Designing a minibinder against a viral dioxygenase

The target is a prolyl 4-hydroxylase alpha subunit Fe(2+) 2OG dioxygenase domain-containing protein from a viral metagenome.

Target sequence: MEKIIVQDNFLNQDELKKCIDIINSNSWKWGHSSTGSRSDNQFWVMDLFDNEYFSKDIKNVIEKHFSKKFKITRLYVNAHTYGQDGSYHTDSENPNNYSFCLYLTNIKEENIETAGGHLFFKFPELNYKIGYEPKFNRGIFFPSNYIHKATSFSRYIMDLRICVAWKLEEIL

Starting binder sequence: SIFDEETRKNYLKNYKRFVKQLQKIYKRIMKEAKKNGMTEEDEKELEQIKFRIEDHKEMVKRLQ

The two are predicted to dock like this:
């Protein structure tokens, strides 16, 4: 079974600044959800598929980091506000597919333990879930067939929970 | 922690835009449902949007 890989401080400062500037210069759209259903919990999204900085430059950073070549199948950034939890899902049943999540909300490290907003993974054989904090500039790489969900921050946190998601297919 | 001024202004701008967008979407769904008949899916989506409008208005107040 493949592993979930966590890489802190994934981007350098110039890359971080440019990613954040691009996101701050664009408009959020309502209606994204874990399943695509109108009745599922919805949250905010920007489609980044055609943004070359994310689809080419940062893709190259990802490929170098994991020593793999990828084709992007989907690329977007989500914003979750309080109460906008996702639901458990997989991103693809294709075992050749991977998901990469990059967290861009700058909550101070000492507060993240109480903020919530974990990415949770669910495995059929376990009677517990495995959660990862959405630390600023943390990348999380995992097989797309892993069952997972995003959760929202505590109601006292007014930050947007910002996660860039690359959905990737490995090219051999 | 208390946001710096730039971050506070950016989040305030975002939440104000969220409220405007959600209000437009609510009105569009309601108009279409009155014309074509309200579905169960319409009802669930409208209730979610109504809650989000109120939550986001509260965030606007807190950020001002």
């Amino acid at each position: 079974m493949e592993k979930i890989i966590v890489q802190d401080n994934f981007l350098n400062q110039d890359e971080l600044k440019k990613c954040i500037d691009i996101i701050n210069s664009n408009s959020w759209k309502w209606g994204h959800s874990s399943t695509g259903s109108r009745s599922d919990n919805q949250f905010w999204v920007m489609d980044l598929f055609d943004n070359e900085y994310f689809s080419k430059d940062i893709k190259n950073v990802i490929e170098k980091h994991f020593s793999k070549k990828f084709k992007i199948t989907r690329l977007y950034v989500n914003a979750h506000t309080y109460g906008q939890d996702g639901s458990y899902h997989t991103d693809s049943e294709n075992p050749n597919n991977y998901s990469f999540c990059l967290y861009l909300t700058n909550i101070k490290e000492e507060n993240i333990e109480t903020a919530g907003g974990h990415l949770f993974f669910k495995f059929p054989e376990l009677n517990y879930k495995i959660g990862y904090e959405p630390k600023f500039n943390r990348g999380i790489f995992f097989p797309s067939n892993y069952i997972h969900k995003a959760t929202s921050f505590s109601r006292y946190i007014m930050d947007l929970r910002i996660c860039v998601a690359w959905k990737l297919e490995e090219i051999l | 922690s208390i946001f710096d001024e730039e971050t506070r202004k950016n989040y305030l701008k975002n939440y104000k835009r969220f409220v405007k967008q959600l209000q437009k979407i609510y009105k569009r769904i309601m108009k279409e449902a009155k014309k074509n008949g309200m579905t169960e899916e319409d009802e669930k989506e409208l209730e979610q949007i109504k809650f989000r409008i109120e939550d986001h208005k509260e965030m606007v107040k807190r950020l001002q």

All structures and outcomes described here come from model predictions, and none has been measured in an experiment.

What does I25V+Q48L do to the starting design, our first incumbent? The step is predicted to be neutral, and the incumbent stays. The shorter V25 only grazes target W30. L48 gives up glutamine's hydrogen bonds to the target backbone at D40 and Q42, along with its packing on W30 and N41. New contacts, binder K44 with target S39 and binder D55 with target Y82, may offset these losses.

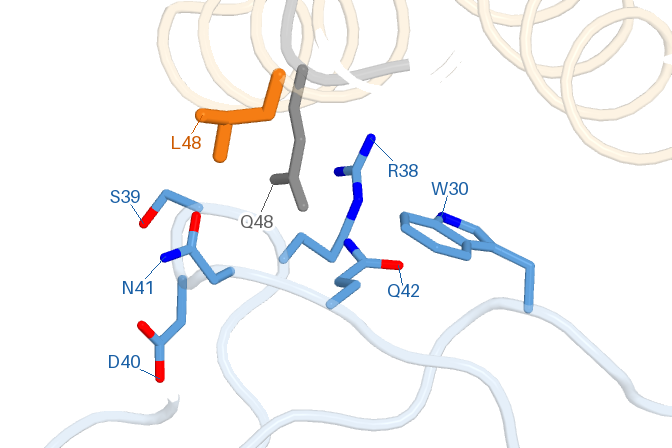
Q48L beside target W30, D40, N41 and Q42, with the old side chain in gray, the new one in orange and target residues in blue. Only one of the repeated predictions is pictured each time, with dashes for its possible hydrogen bonds; the description keeps to bonds found in a majority of the models.

How does Y15S+F18W fare? Predicted affinity is about unchanged, so neither swap is kept. Serine loses the tyrosine's packing on target T81 and L160 and its hydrogen bond to the M158 backbone. W18 rests against target W28, W44 and L160 just as phenylalanine does, which suggests that this hydrophobic patch has room for a larger ring.

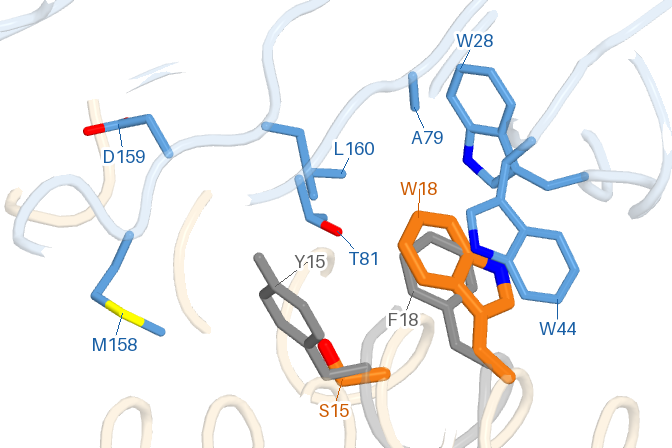
F18W and Y15S with target W28, W44, T81, M158 and L160.

What follows from F3L+R62F? The pair is computed to be unfavorable. In the binder's opening loop, L3 still meets target M158 but no longer D159. On the second helix, F62 also keeps contact with target M158, but cannot make arginine's hydrogen bond to the R155 backbone. Either loss could be responsible.

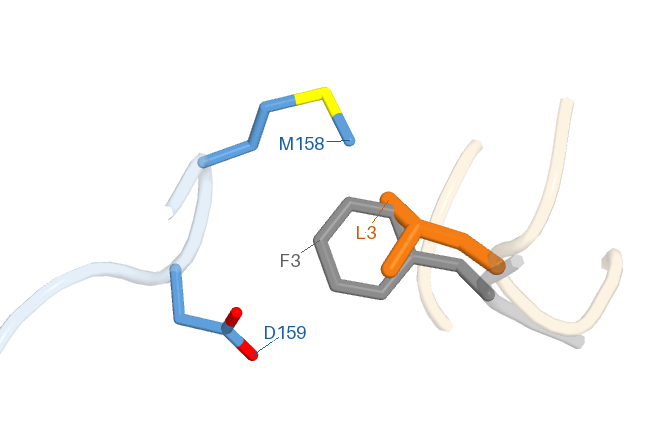
F3L next to target M158 and D159.

What happens with F18P+E41K+R52I? Predicted affinity falls steeply. The binder cannot be placed with confidence, so only the old contacts offer clues. Proline removes the ring that lies on target W28, W44 and L160, and may distort the first helix. K41 puts a positive charge where glutamate pairs with target R38, and the I52 side chain cannot hydrogen-bond to the target backbone at Y82 and G83.

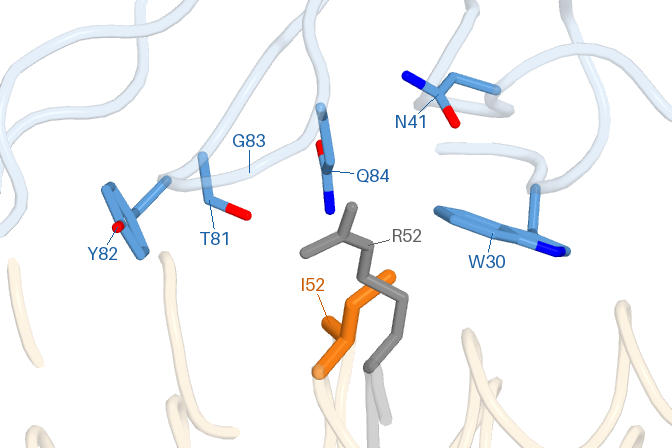
R52I with target W30, Y82, G83 and Q84.

Does S1G+L22N+R52F make a difference? It is predicted to be tolerated, with no real gain, and the starting design remains the incumbent. G1 forfeits only a faint touch on target K108, while N22 keeps target W44 and lets go of W30. F52 packs against target W30, G83 and Q84 without arginine's hydrogen bonds, so those bonds appear dispensable in this combination.

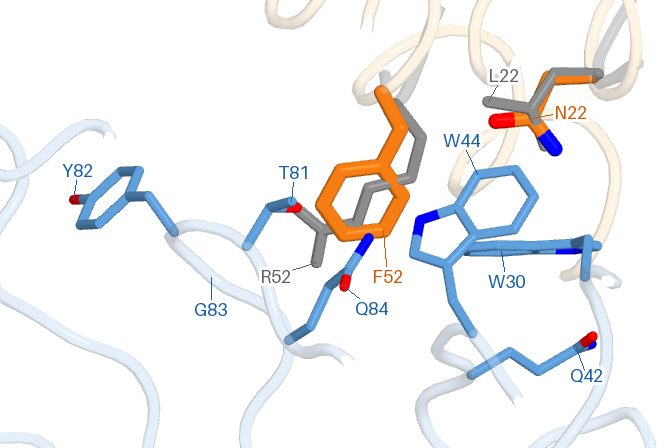
R52F and L22N among target W30, W44, G83 and Q84.

What about R52Q+D55Y+R62W, all on the second helix? Predicted affinity rises, and this design becomes the incumbent. Where aspartate only brushes target Y82, Y55 packs against it and hydrogen-bonds to the backbone of target R155. Q52 keeps contact with target W30 and the Y82 backbone and adds a hydrogen bond to Q84. W62 stays on target M158 but drops the R155 bond. Tyrosine's reach and polar tip plausibly help, though the step does not separate the swaps.

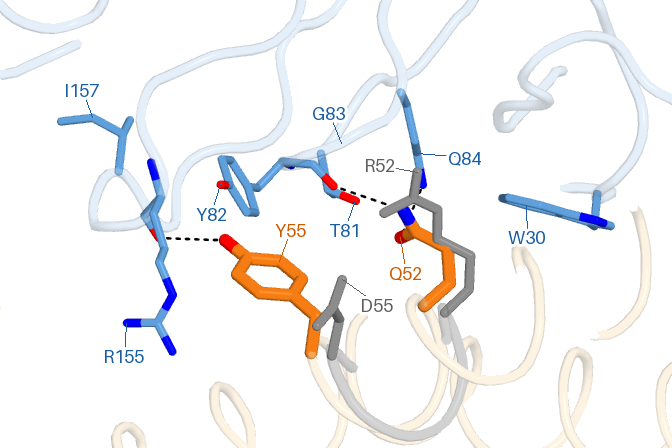
R52Q and D55Y with target W30, Y82, Q84 and R155.

How does K13P+Y55K+E58D compare with the new incumbent? It is predicted to be deleterious. K55 still touches target Y82 and hydrogen-bonds to it, but loses the bond to the R155 backbone. The shorter D58 loses glutamate's salt bridge to that same target arginine. Releasing it is a likely cost, and proline may also strain the first helix.

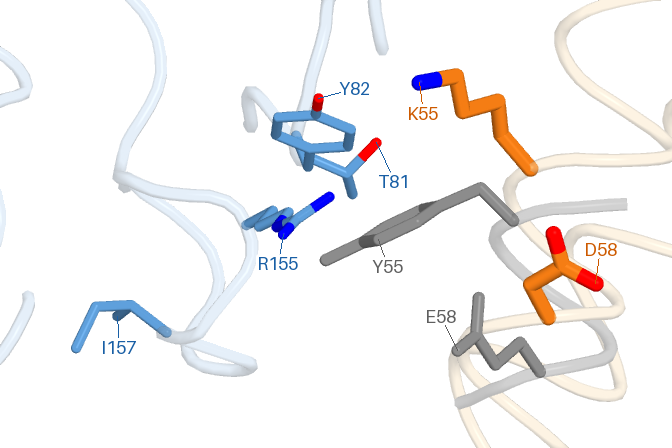
Y55K and E58D near target Y82 and R155.

Where does K13R+F18L+E41H lead? This step is computed to be strongly unfavorable. L18 retains target W28 and W44 but misses L160, and H41 lies against target R38 and S39 without a salt bridge. Binder position 13 has little contact before or after, so the smaller hydrophobic side chain and the missing charge are the likelier causes.

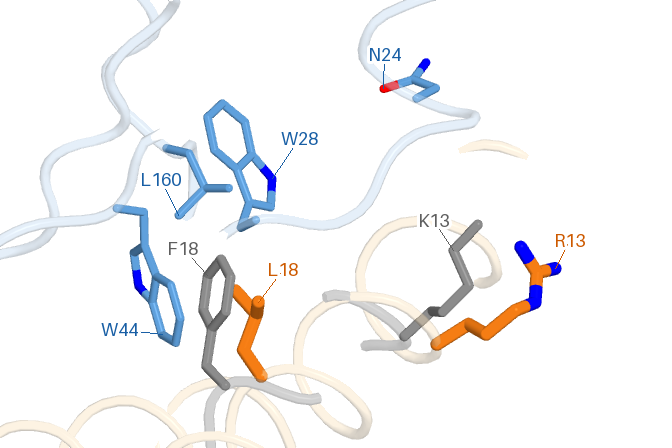
F18L and K13R with target N24, W28, W44 and L160.

What is the effect of F3W+K24P? The pair is predicted to be beneficial, and both swaps are carried forward. W3 sits on target M158 as phenylalanine did, and binder position 24 has no lasting target contact in either form. Elsewhere, binder Y11 and Y15 gain packing on target M158, and binder I49 returns to target W30, while some other contacts lapse. The binder may settle differently, but the swapped residues' own contacts do not explain the gain.

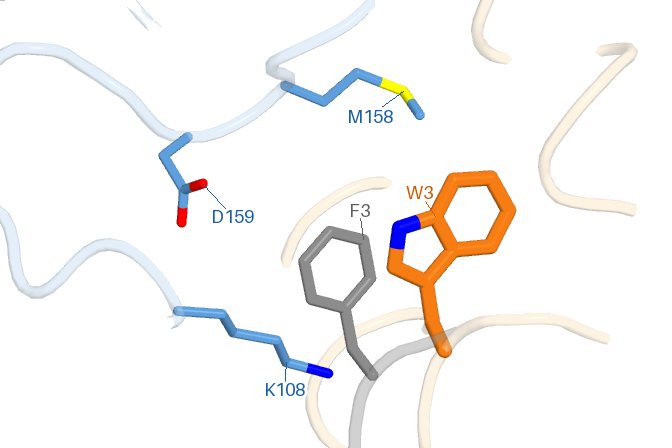
F3W beside target K108, M158 and D159.

What does I29L+K44Q+E45H bring? It is predicted to be severely damaging. H45 keeps the packing on target R38 and the hydrogen bond to Q42, but loses the salt bridge. Q44 leaves target S39, and L29 loses a glancing contact with target R38. Because histidine is mostly uncharged, poorer charge matching with that arginine is a reasonable suspect.

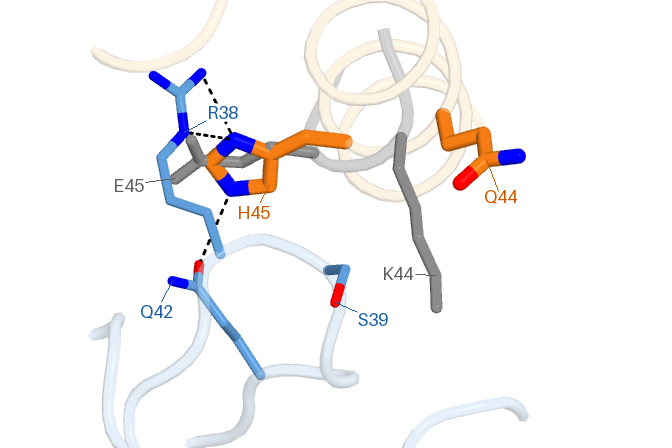
E45H and K44Q with target R38, S39 and Q42.

How does the incumbent respond to F18Y+I49A+Q52L? Predicted affinity falls by a wide margin. Y18 brings a hydroxyl to a hydrophobic patch and loses target W28, while the small A49 no longer reaches target W30. L52 packs on target W30 and Q84 but cannot reproduce the hydrogen bonds that the incumbent's glutamine makes to target T81, Q84 and the Y82 backbone. Each swap removes something, and their shares are unknown.

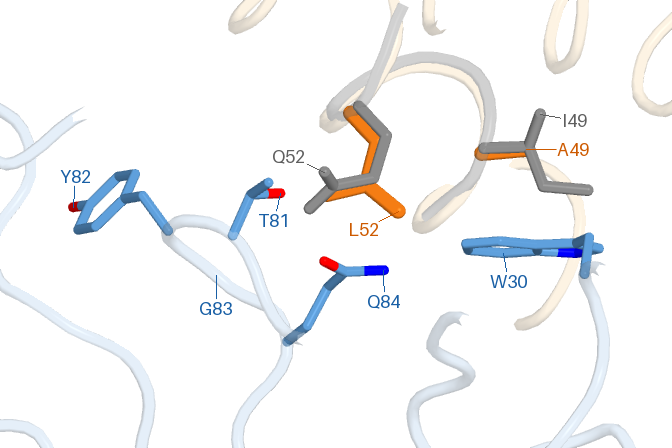
Q52L and I49A among target W30, T81, Y82 and Q84.

And E41L+F51Y+Y55F? The combination is predicted to be highly deleterious. The rings at binder positions 51 and 55 both stay on target Y82, but F55 lacks the hydroxyl to bond with the backbone of target R155. L41 contacts target S39 instead of pairing with R38. With the aromatic packing here preserved, the lost polar contacts look like the main cost, although binder M59 and W62 also slip off target Y156.

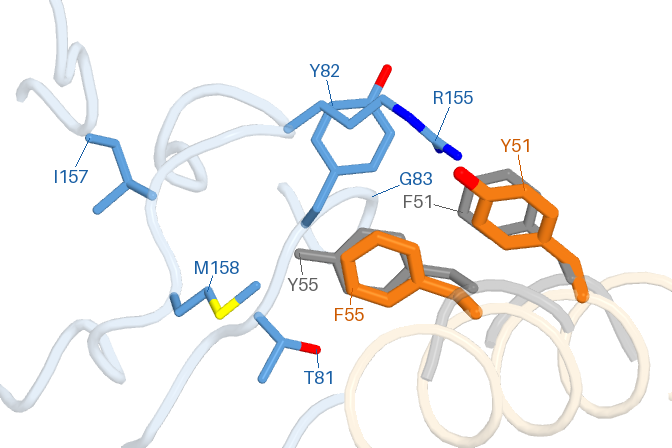
Y55F and F51Y beside target Y82 and R155.

What comes of W3Y+H56D? This step is predicted to be advantageous and supplies the next incumbent. Y3 keeps the packing on target M158, extends it to D159, and hydrogen-bonds to both D159 and the M158 backbone. D56 gives up histidine's hydrogen bond to target T81. Binder I2 regains its backbone bond to target K108, and binder Q21 its bond to the backbone of target W30. The better-attached loop is the more visible explanation, but neither swap is tested alone.

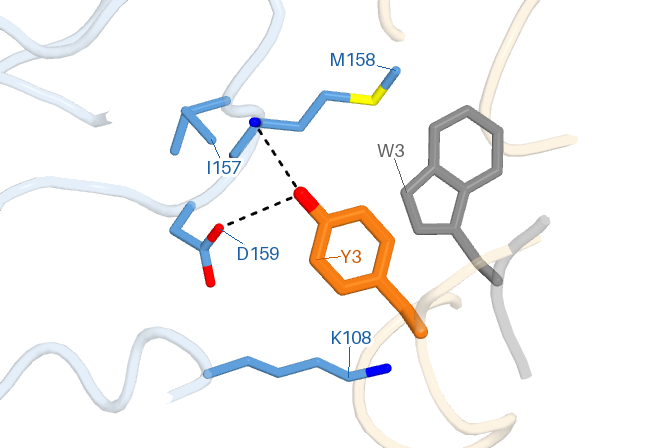
W3Y with target K108, M158 and D159.

What does Q21P+D42R change? Predicted affinity falls sharply, and the binder shifts on the target. Proline cannot make glutamine's hydrogen bonds to the target backbone at W28 and W30, and may bend the first helix. R42 replaces a salt-bridge partner of target R38 with a like charge and loses contact. Even binder Y3, out in the loop, sheds its hydrogen bonds to the target.

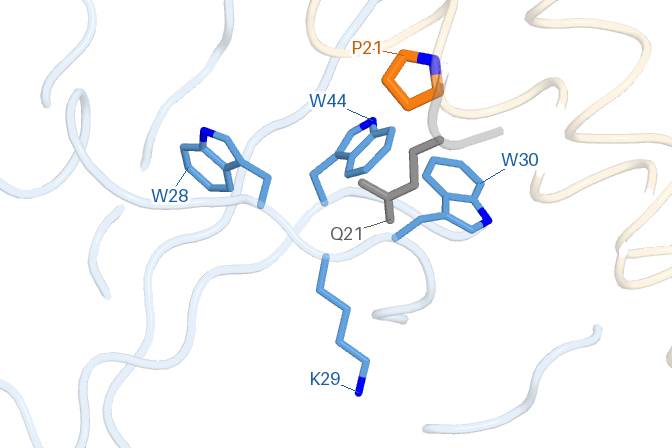
Q21P near target W28, K29, W30 and W44.

How does Q52M+Y55I turn out? It is computed to be unfavorable. M52 still lies against target Q84 and I55 against target Y82, but the hydrogen bonds from both positions disappear, as does binder F51's packing on target Y82. Hydrophobic contact alone seems a poor substitute for side chains that both pack and bond here.

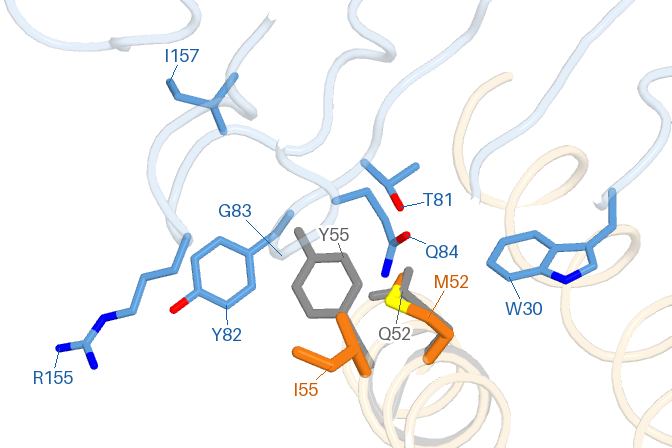
Q52M and Y55I with target T81, Y82, Q84 and R155.

What is the result of Y11H+F18Y+E41G? The step is predicted to be very damaging. H11 stays against target M158 and D159 but loses the hydrogen bond to D159. Y18 again fails to hold target W28, and G41 has no side chain to offer target R38. The last two losses echo earlier steps, which strengthens the suspicion that they matter without isolating either.

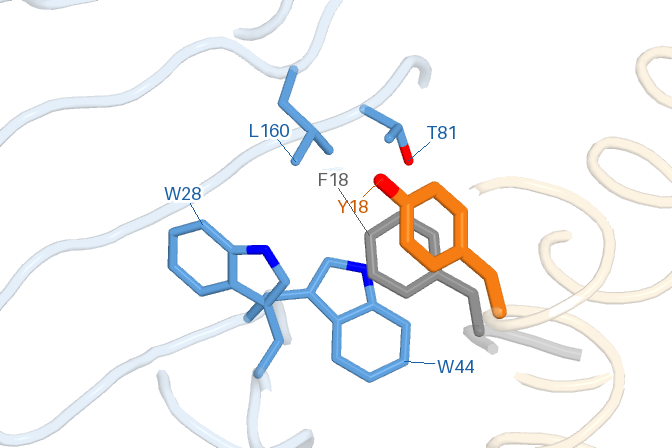
F18Y among target W28, W44, T81 and L160.

How about Y15R+D56K+W62F? Here predicted affinity falls. R15 preserves the packing and backbone bond at target M158 but leaves T81, which now hydrogen-bonds to binder K56. F62 remains on target M158. These local changes look modest, so the cost may lie in the binder's loop, where I2 and Y3 lose their hydrogen bonds to the target.

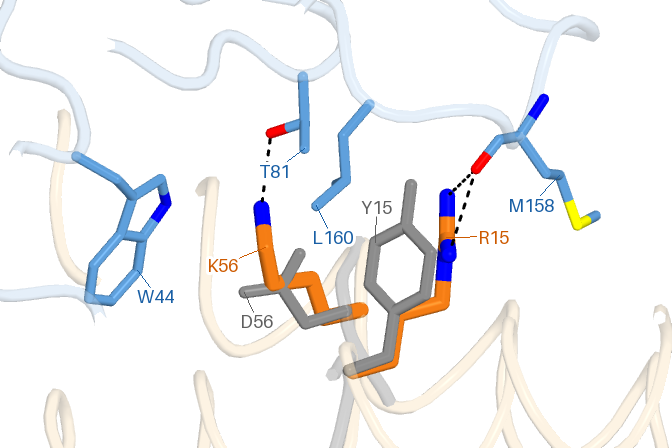
Y15R and D56K with target W44, T81, M158 and L160.

What happens under E41I+D42E+Q48L? The set is predicted to be deleterious. I41 packs on target R38 without a charge, and E42, though still acidic, scarcely meets it, so neither keeps its salt bridge. L48 loses the bond to the target Q42 backbone and most of its packing. Since Q48L is tolerated in the first step, the salt bridges are the more probable cause.

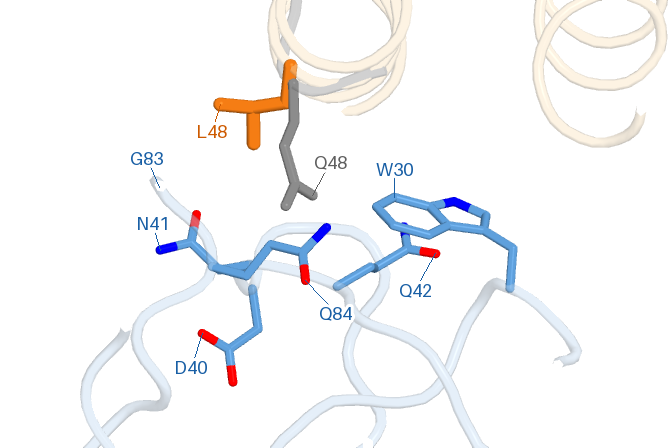
Q48L beside target W30, N41 and Q42.

Where does N10R+Y15F+Q48E leave the design? It is computed to be unfavorable, and the incumbent stands. R10, like asparagine, only skims target N24. F15 keeps its packing on target T81 and M158 but has no hydroxyl for the M158 backbone. E48 withdraws from target W30, N41 and Q42, perhaps because glutamate cannot donate a hydrogen bond as glutamine does.

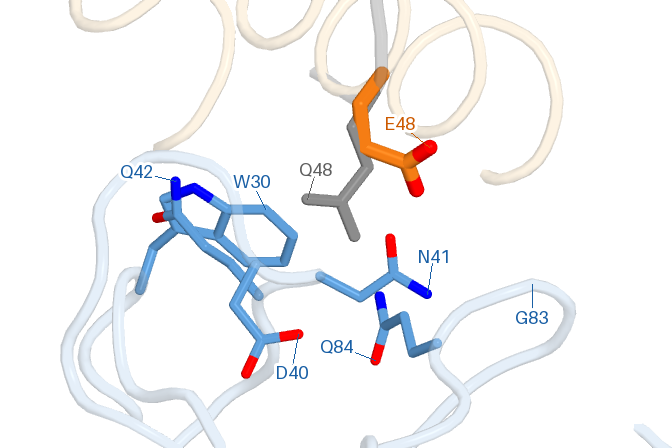
Q48E with target W30, N41, Q42 and G83.

The best design overall is the incumbent produced by W3Y+H56D. It differs from the start by F3Y+K24P+R52Q+D55Y+H56D+R62W, is computed to be far more favorable, and has a confidently predicted interface.

Final binder sequence: SIYDEETRKNYLKNYKRFVKQLQPIYKRIMKEAKKNGMTEEDEKELEQIKFQIEYDKEMVKWLQ

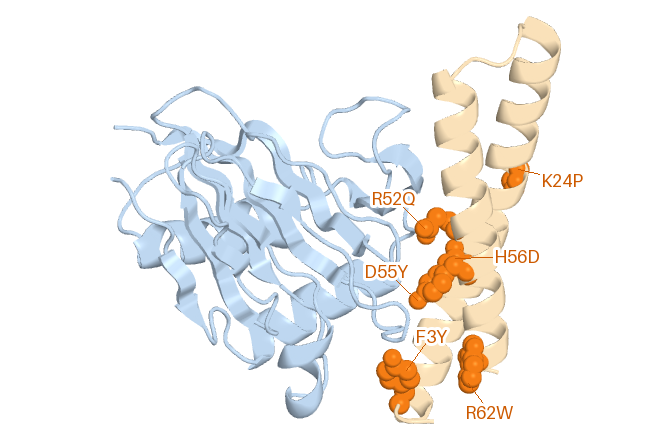
The whole final complex, with the target in pale blue, the binder in pale orange and the side chains that differ from the start as orange spheres.

What, then, does this target want? Every step combines swaps, so the lessons for single positions are inferences. On the binder's first helix, the predictions favor phenylalanine at 18, with tryptophan apparently tolerated, spanning target W28, W44 and L160. Binder Q21 bonds to the neighboring target backbone, while the hydrophobic L22 and I25, joined by I49 from the second helix, cover target W30. Around target R38, the favored arrangement is the binder's acidic cluster of E41, D42 and E45.

Elsewhere the predictions favor side chains that both pack and hydrogen-bond: glutamine at binder position 52 for target T81, Y82 and Q84, tyrosine at 55 for target Y82 and R155, and tyrosines at 3 and 11 for target M158 and D159. Binder M59, W62 and L63 add hydrophobic cover for target M158. Binder Y15 and Q48 also pack and bond, though each is replaced without net cost in an early step.

The predictions argue against removing or reversing the negative charges facing target R38, placing leucine, tyrosine or proline at binder position 18, and stripping the polar groups from binder Q52 and Y55. Proline is accommodated at binder position 24, which makes no steady target contact, but is best avoided at 18 and 21, where the side chains carry the modelled interface.